Reading a nanobody's interface with a bacterial phosphohydrolase

The surface this binder covers on its target, a bacterial phosphohydrolase, combines short strands bearing aromatic, aliphatic and charged side chains with neighbouring cysteine-rich loops. The binder is a nanobody that reaches it mainly through two loops, CDR2 and CDR3.

Target sequence: MSEVPLTSTVTCPNCGKKTEETMPEDSCQYFWECPHCGEVLKAKQEDCCVFCSYGDTACPPVQQDQHCC

Starting nanobody: QVQLVESGGGLVQAGGSLRLSCAASGRTDSISVMGWFRQAPGKEREIVGAIILKYDLTYYADSVRGRVTISRDYAQNTVYLQMNSLKPEDTAVYYCAAGRDPLGGDPRRESEYDYWGQGTQVTVSS

Predicted complex (target, then binder):
């Protein structure tokens, strides 16, 4: 019995600032808006969620070996 | 209540192009995302692409990347799916869907969409 981590620290590629985000437990979030500069990101081509691309922890479904894409 | 009506489907030869339209009517002020899905015979319905209306930000599935473009009519709640270089594998019923959850969701998931059209058939002959 273990719960997957639900937080990820996102580094915005536009302004460089780090933001701790709470991730959805059961979905792979694809877009993210930086709260500091307003830049809207989408997952990189090789990734299925924005947290896999720009965060320090993968989306919960990816951590549980579920496909997002 | 939102109603979605797809149009533009039909028969086309491989290598050809089609543009599908999805007109939304009713209480459309809460719609934040619109998506295109397709279901080929004997397969599960799959995402083709989606657009986040506020940002004109698009997503495309890998199987169609580079061959499709989603656009919208800013004066009306209508989105388009332009499909080029069509292949027989693109044969399917194409569905328009609309949802209310903006950036926090996954536009690839059917559960993100509250409203669905009845579909339009696209058939690509070799």
């Amino acid at each position: 019995m273990s719960e997957v981590p639900l937080t990820s620290t996102v580094t915005c590629p536009n302004c460089g600032k780090k933001t701790e985000e709470t991730m959805p437990e059961d979905s792979c979030q694809y877009f993210w808006e930086c709260p500091h500069c307003g830049e809207v990101l989408k997952a990189k081509q090789e990734d299925c969620c924005v947290f896999c691309s720009y965060g320090d922890t993968a989306c919960p479904p990816v951590q549980q070996d579920q496909h997002c894409c | 209540q939102v109603q979605l009506v797809e149009s533009g489907g039909g028969l086309v030869q491989a290598g050809g192009s089609l543009r599908l339209s999805c007109a939304a009517s009713g209480r459309t002020d809460s719609i934040s995302v619109m998506g295109w899905f397709r279901q080929a015979p004997g397969k599960e319905r799959e995402i083709v692409g989606a657009i986040i209306l506020k940002y004109d930000l698009t997503y495309y599935a890998d199987s169609v990347r580079g061959r499709v473009t989603i656009s919208r009519d800013y004066a009306q709640n209508t989105v388009y799916l332009q499909m080029n270089s069509l292949k027989p594998e693109d044969t399917a019923v194409y569905y328009c869907a609309a949802g209310r959850d903006p950036l926090g969701g996954d536009p690839r998931r059917e559960s993100e969409y509250d409203y669905w059209g009845q579909g339009t058939q696209v058939t690509v002959s070799s």

Every structure and binding outcome here is a computed prediction, and none has been measured. Residues are numbered sequentially along each chain, without an antibody numbering scheme. Each variant is made from the best design so far and compared with it.

1. R108M and E112D both alter the binder's CDR3. Arg108 hydrogen-bonds to the backbone of target Cys28 and Cys48 and rests against Tyr30 and Cys48, while Glu112 has no lasting target contact. Provided both mutations are present, the binder's predicted hold loosens. The variant cannot be placed reliably on the target. Methionine cannot reproduce arginine's hydrogen bonds, but either mutation could be responsible.

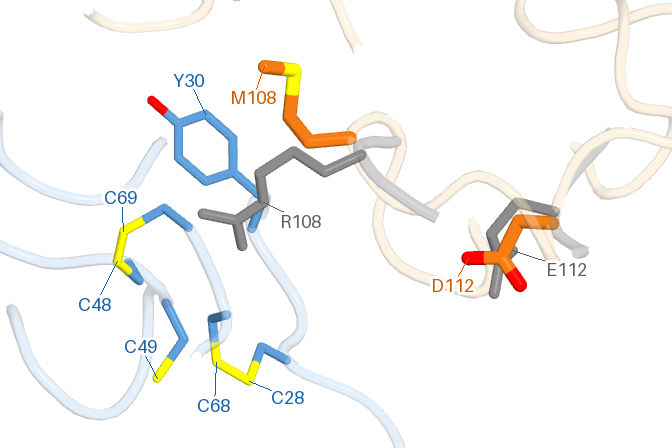
R108M and E112D, overlaid on the earlier pose near target Cys28, Tyr30 and Cys48, with old side chains gray, new ones orange and target residues blue. Dashes in these pictures mark polar contacts in a single prediction; the description keeps to bonds found in a majority of the models.

2. R108F replaces the same arginine, which lies against target Tyr30 and Cys48, with an aromatic ring. Relative to the starting design, it is predicted to bind worse. No dependable binding geometry emerges. With the surrounding binder residues as they stand, the ring apparently cannot make up for arginine's contacts.

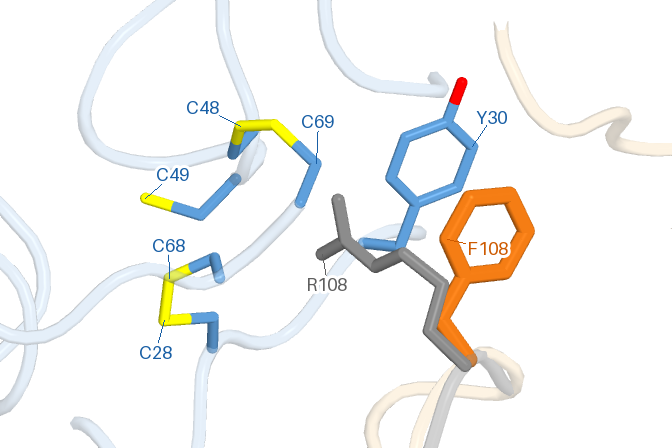
R108F, overlaid on the earlier pose near target Cys28, Tyr30 and Cys48.

3. L103D puts a carboxylate in CDR3 where the binder's leucine touches target Phe31. The predicted effect on binding is a reduction. The variant's placement is uncertain, but a negative charge plausibly sits poorly beside the target's nonpolar Phe31 and acidic Glu33.

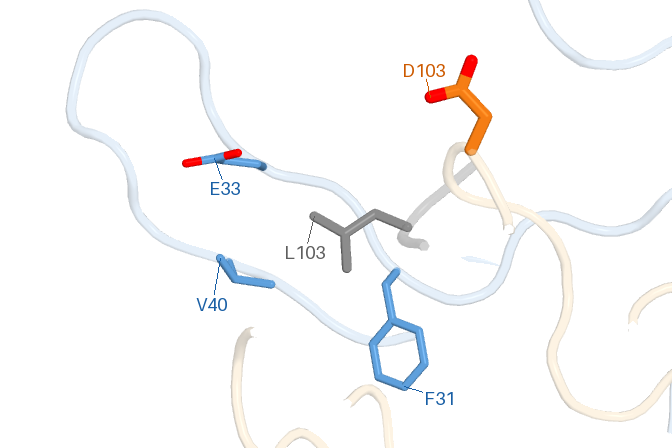
L103D, overlaid on the earlier pose near target Phe31, Glu33 and Val40.

4. Here I52L and P107I are examined together. Ile52 in CDR2 touches target Phe31, and Pro107 in CDR3 touches Tyr30 and Phe31. Predicted binding is enhanced, and both mutations are carried forward. The new side chains keep those partners. Binder Leu103 moves from Phe31 to target Trp32 and Glu33, and binder Gly105 gains a backbone hydrogen bond with Tyr30. CDR3 may settle better without proline's constraint, though this variant cannot divide the credit.

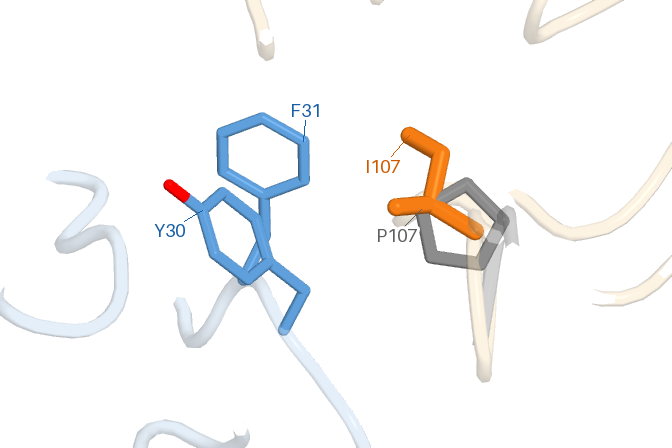
P107I beside target Tyr30 and Phe31.

5. T58D changes a CDR2 threonine that forms a backbone hydrogen bond with target Lys42. Provided this mutation is present, the hold is expected to loosen. Asp58 keeps that bond and adds a salt bridge to Lys42, but binder Gly105 loses its bond to target Tyr30. An exposed salt bridge often gains little, because water already stabilizes both charges.

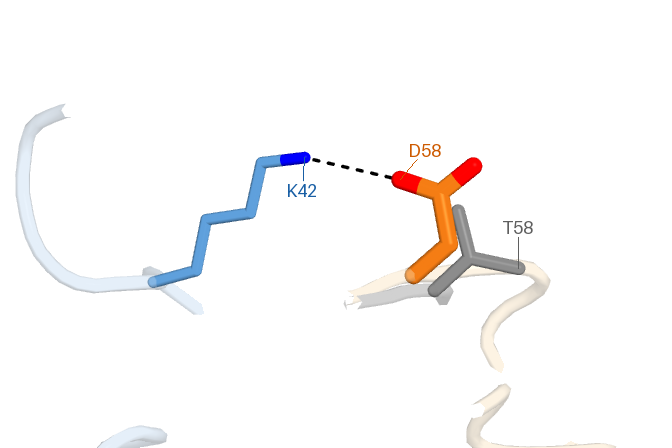
T58D beside target Lys42.

6. D106S shortens and neutralizes a CDR3 aspartate that touches target Ser27 and Cys28 and hydrogen-bonds to the Cys28 backbone. Relative to the best design so far, it is predicted to bind far worse. The modelled complex is unreliable. Serine may lack the reach or charge to secure CDR3 against this target loop.

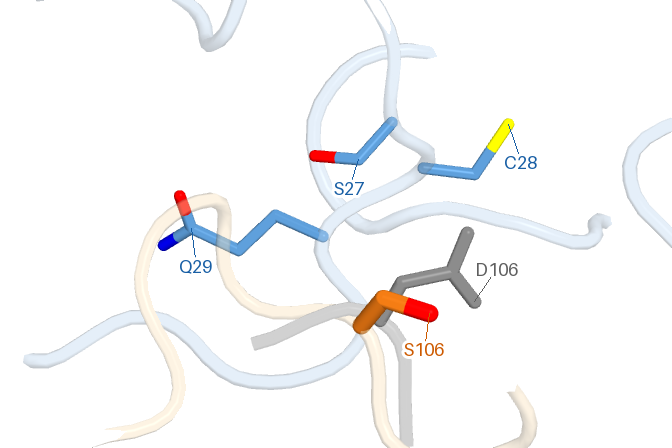
D106S, overlaid on the earlier pose near target Ser27, Cys28 and Gln29.

7. L57F and Y59F introduce phenylalanines into CDR2, where Leu57 touches target Phe31 and Val40 and Tyr59 touches Tyr30. Their predicted effect on binding is a reduction. Both rings keep those partners, but binder Thr58, between them, loses its backbone hydrogen bond to target Lys42. Extra bulk at 57 or the missing hydroxyl at 59 may shift this segment.

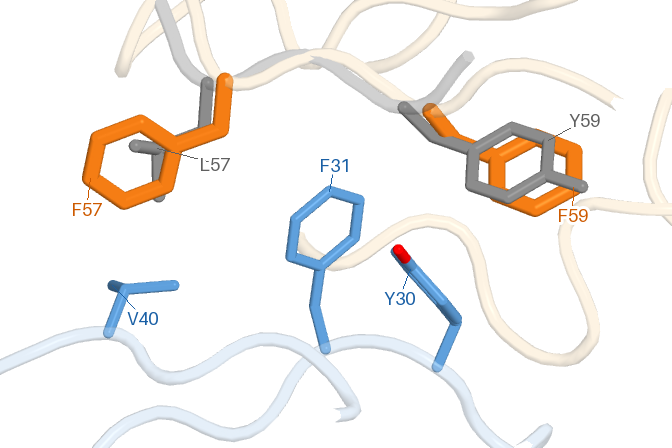
L57F and Y59F beside target Tyr30, Phe31 and Val40.

8. Here R108H is examined. Binder Arg108 now hydrogen-bonds to the target's Cys48 backbone and touches Cys48 and Cys69. Predicted binding is enhanced, and the mutation is kept. His108 gives up the hydrogen bond but lies against Cys48, Cys68 and Cys69, while binder Tyr55 loses its bond to target Glu33. A compact ring seems to suit these cysteines better than a long, charged chain.

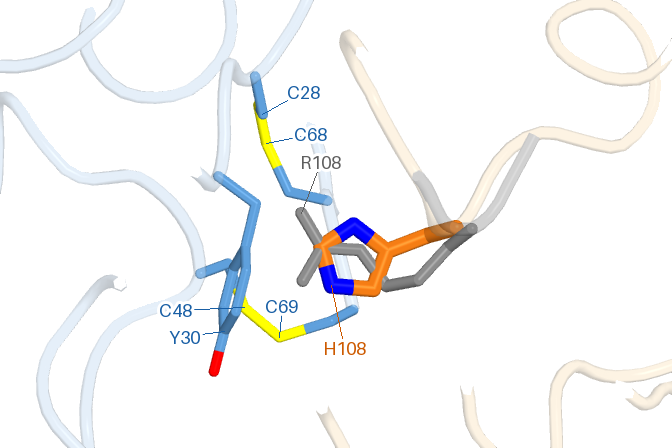
R108H among target Cys48, Cys68 and Cys69.

9. H108F swaps that histidine, resting on target Cys48, Cys68 and Cys69, for a less polar ring. Provided phenylalanine is present, the predicted hold tightens, and this becomes the best design so far. Phe108 adds contacts with target Cys28 and Tyr30, and binder Leu57 reaches target Leu41. Binder Leu103 leaves Trp32, and Gly105 loses its bond to Tyr30. Nonpolar contact with sulfur and aromatic groups probably outweighs these losses. The same phenylalanine fared worse in variant 2, so its value appears to depend on Leu52, Ile107 or both.

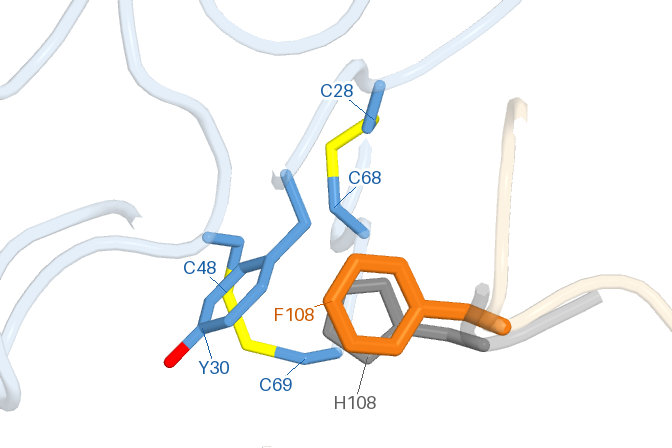
H108F among target Cys28, Tyr30, Cys48, Cys68 and Cys69.

10. R109Y replaces a CDR3 arginine that hydrogen-bonds to the backbone of target Asp26. Relative to the best design so far, it is predicted to bind worse. Tyr109 finds no persistent partner on the target. Arginine's flexible reach, and perhaps its positive charge, seem better matched to this acidic loop.

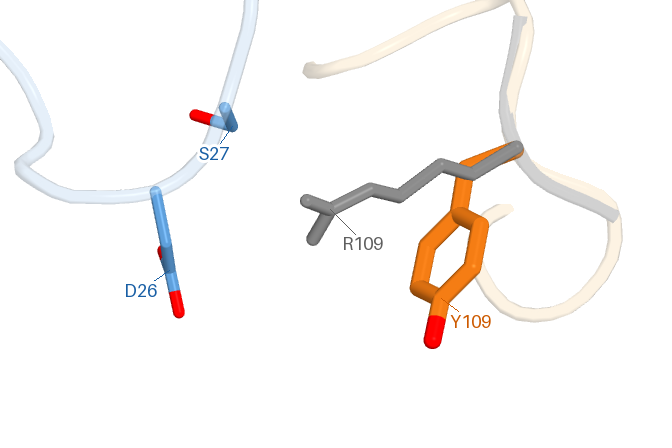
R109Y near target Asp26 and Ser27.

11. F108L removes the binder's ring from among target Cys28, Tyr30, Cys48, Cys68 and Cys69. The predicted effect on binding is a large reduction. Leu108 keeps only Cys69, and binder Leu57 loses target Leu41, although binder Arg109 gains Ser27. Hydrophobicity alone seems insufficient, since leucine lacks the broad, flat face that spans this patch.

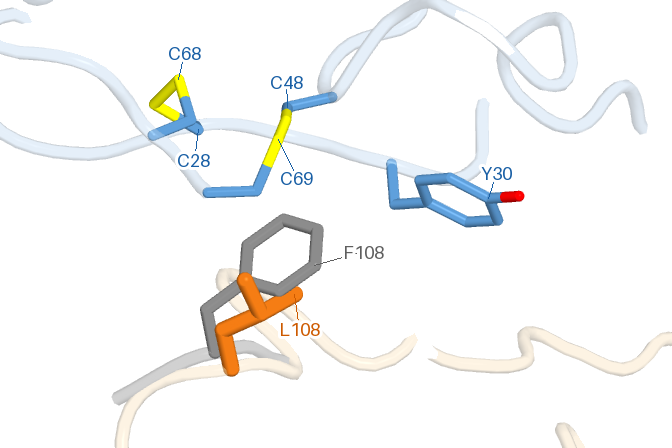
F108L near target Cys28, Tyr30, Cys48, Cys68 and Cys69.

12. Here I107L is examined, exchanging the binder's isoleucine against target Tyr30 and Phe31 for its isomer. Predicted binding is greatly diminished, and the binder has no well-defined position. The two residues differ only in where they branch, which suggests that shape close to the backbone matters here.

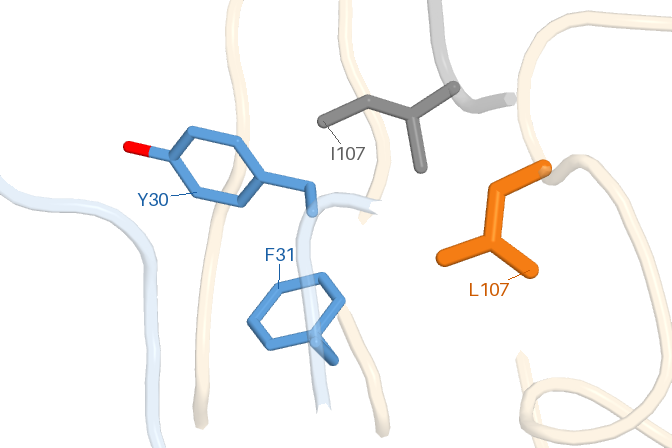
I107L beside target Tyr30 and Phe31.

13. I107W puts a large aromatic group in place of that isoleucine, facing target Tyr30 and Phe31. Provided tryptophan is present, the hold is expected to loosen sharply. No trustworthy complex results. Together with the leucine variant, this suggests a closely fitted site that extra nonpolar bulk does not help.

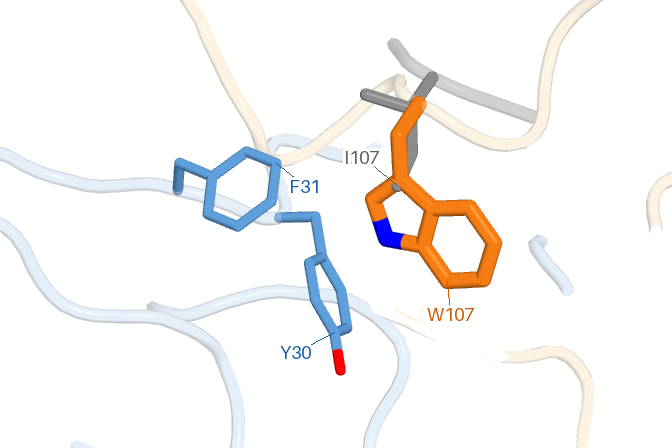
I107W, overlaid on the earlier pose near target Tyr30 and Phe31.

14. L52S and F108W shrink the binder residue touching target Phe31 and enlarge the ring against Tyr30 and the cysteines. Relative to the best design so far, the pair is predicted to bind worse. Ser52 still touches Phe31, and Trp108 hydrogen-bonds to the Cys68 backbone but loses Tyr30. Binder Tyr55 gains contacts with target Phe31 and Glu33, including a hydrogen bond to the latter. Binder Leu103 loses Glu33 and Val40, and Asp106 no longer rests against Cys28. The gains apparently fall short of the lost packing, and neither mutation can be singled out.

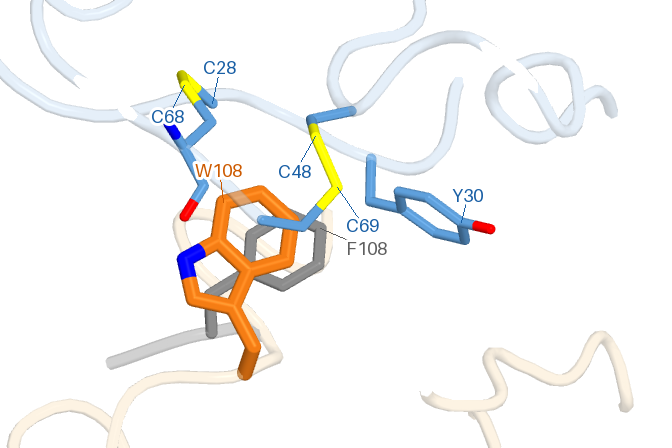
F108W among target Cys28, Tyr30, Cys48, Cys68 and Cys69.

15. G105Y adds a large side chain to a CDR3 glycine that only grazes target Cys28, Gln29 and Tyr30. The predicted effect on binding is a reduction. Tyr105 engages them no more closely, and binder Leu57 loses target Leu41. The loop may need glycine's backbone freedom, though the contacts do not settle this.

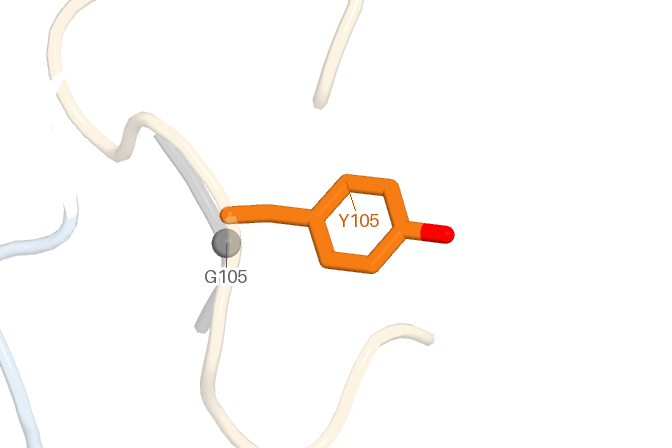
G105Y, with no target residue close enough to be drawn.

16. Here T58D and F108D are examined together. Binder Thr58 makes the backbone bond to target Lys42, and Phe108 covers Tyr30 and the cysteines. Predicted binding is greatly diminished, and the variant's position is uncertain. T58D was already unfavorable alone, and a carboxylate in the largely nonpolar site around 108 probably adds to the cost.

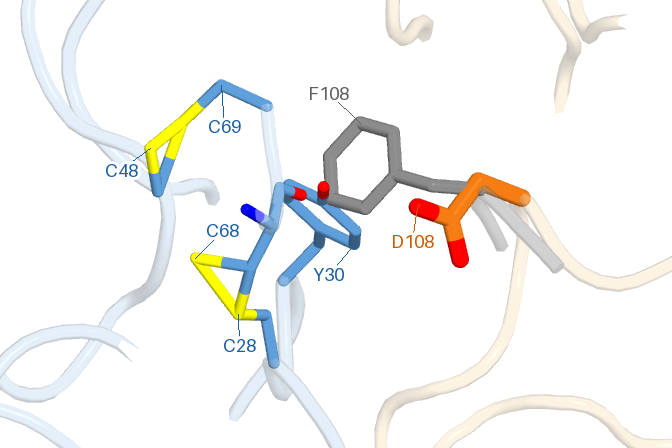
F108D near target Cys28, Tyr30, Cys48, Cys68 and Cys69.

17. L52I restores the binder's original isoleucine where leucine touches target Phe31. Provided this mutation is present, the predicted hold loosens sharply. Ile52 still touches Phe31, but binder Leu57 loses target Leu41. So small a contact change hardly explains the drop, though branching near the backbone may disturb CDR2. Leu52 thus matters in its own right in this design.

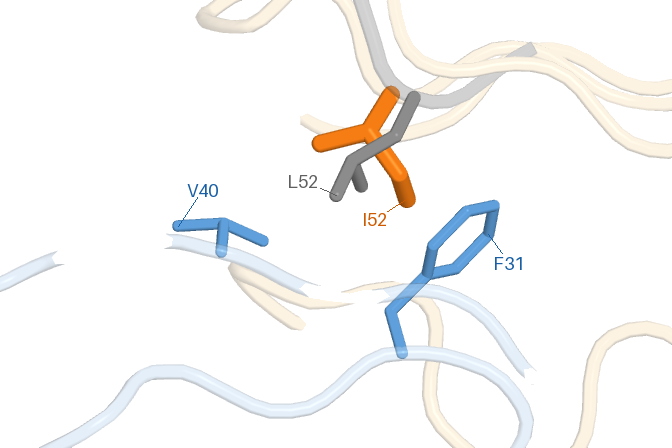
L52I near target Phe31 and Val40.

18. Y59I replaces the CDR2 ring that rests on target Tyr30 with a branched aliphatic chain. Relative to the best design so far, it is predicted to bind far worse. Ile59 touches Tyr30, Phe31 and Lys42, binder Tyr55 regains its bond to Glu33, and Leu103 trades Val40 for Phe31. However, binder Leu57 loses target Leu41, and Phe108 loses Cys28. The new contacts may reflect a shifted, poorer fit.

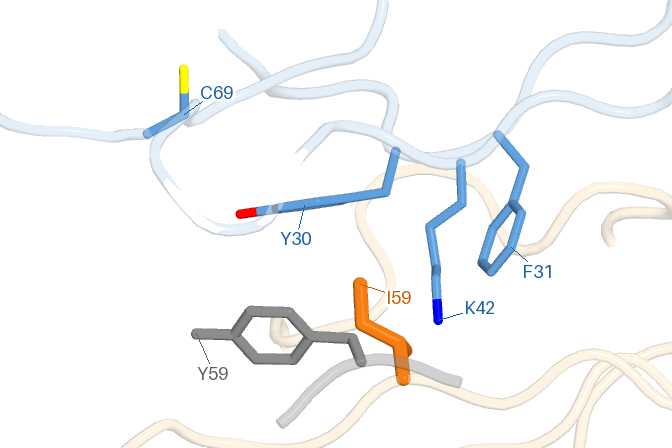
Y59I near target Tyr30, Phe31 and Lys42.

19. L57T puts a smaller, polar residue in CDR2 where leucine touches target Phe31, Val40 and Leu41. The predicted effect on binding is a large reduction. The binder cannot be positioned with confidence. Threonine probably covers too little of this nonpolar strand surface.

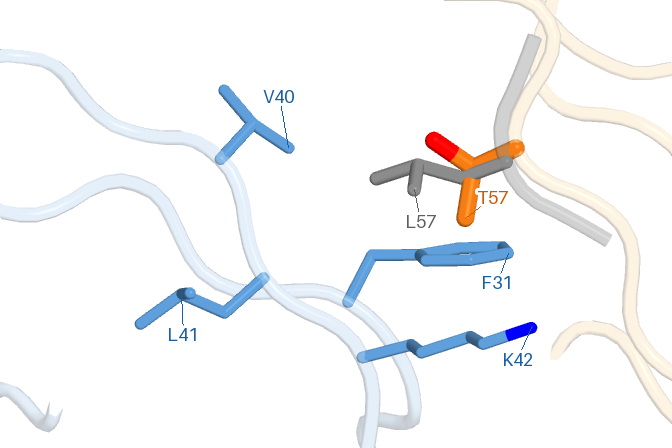
L57T, overlaid on the earlier pose near target Phe31, Val40, Leu41 and Lys42.

The best design overall is variant 9, which differs from the start by I52L, P107I and R108F. It is predicted to bind far better than the starting nanobody, although its modelled interface is only moderately certain.

Final nanobody: QVQLVESGGGLVQAGGSLRLSCAASGRTDSISVMGWFRQAPGKEREIVGAILLKYDLTYYADSVRGRVTISRDYAQNTVYLQMNSLKPEDTAVYYCAAGRDPLGGDIFRESEYDYWGQGTQVTVSS

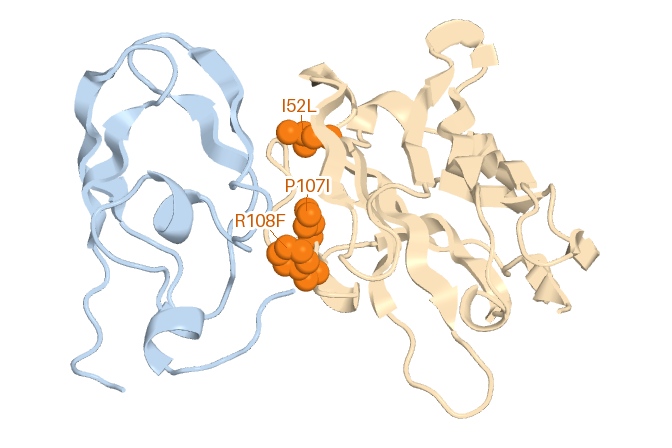
The whole final complex, with the target pale blue, the binder pale orange and side chains that differ from the start as orange spheres.

On this target, the predictions favor closely fitted nonpolar side chains around Tyr30 and Phe31. In the binder, that means Leu52 against Phe31, Leu57 across Phe31, Val40 and Leu41, Tyr59 against Tyr30, and Ile107 against both aromatic residues. With Leu52 and Ile107 in place, phenylalanine at 108 is the best option tried for spanning Tyr30 and the target's cysteines. Around this core, the predictions favor keeping binder Leu103, Gly105 and the residues that hydrogen-bond with the target's backbone or through their own: Thr58 to Lys42, Asp106 to Cys28 and Arg109 to Asp26.

They disfavor aspartate at 58 or on the nonpolar patches, extra bulk at 105 or 107, and smaller replacements for Leu57, Tyr59 or Phe108. Even exchanging leucine and isoleucine at 52 or 107 is predicted to be costly, so shape appears to count as much as hydrophobicity.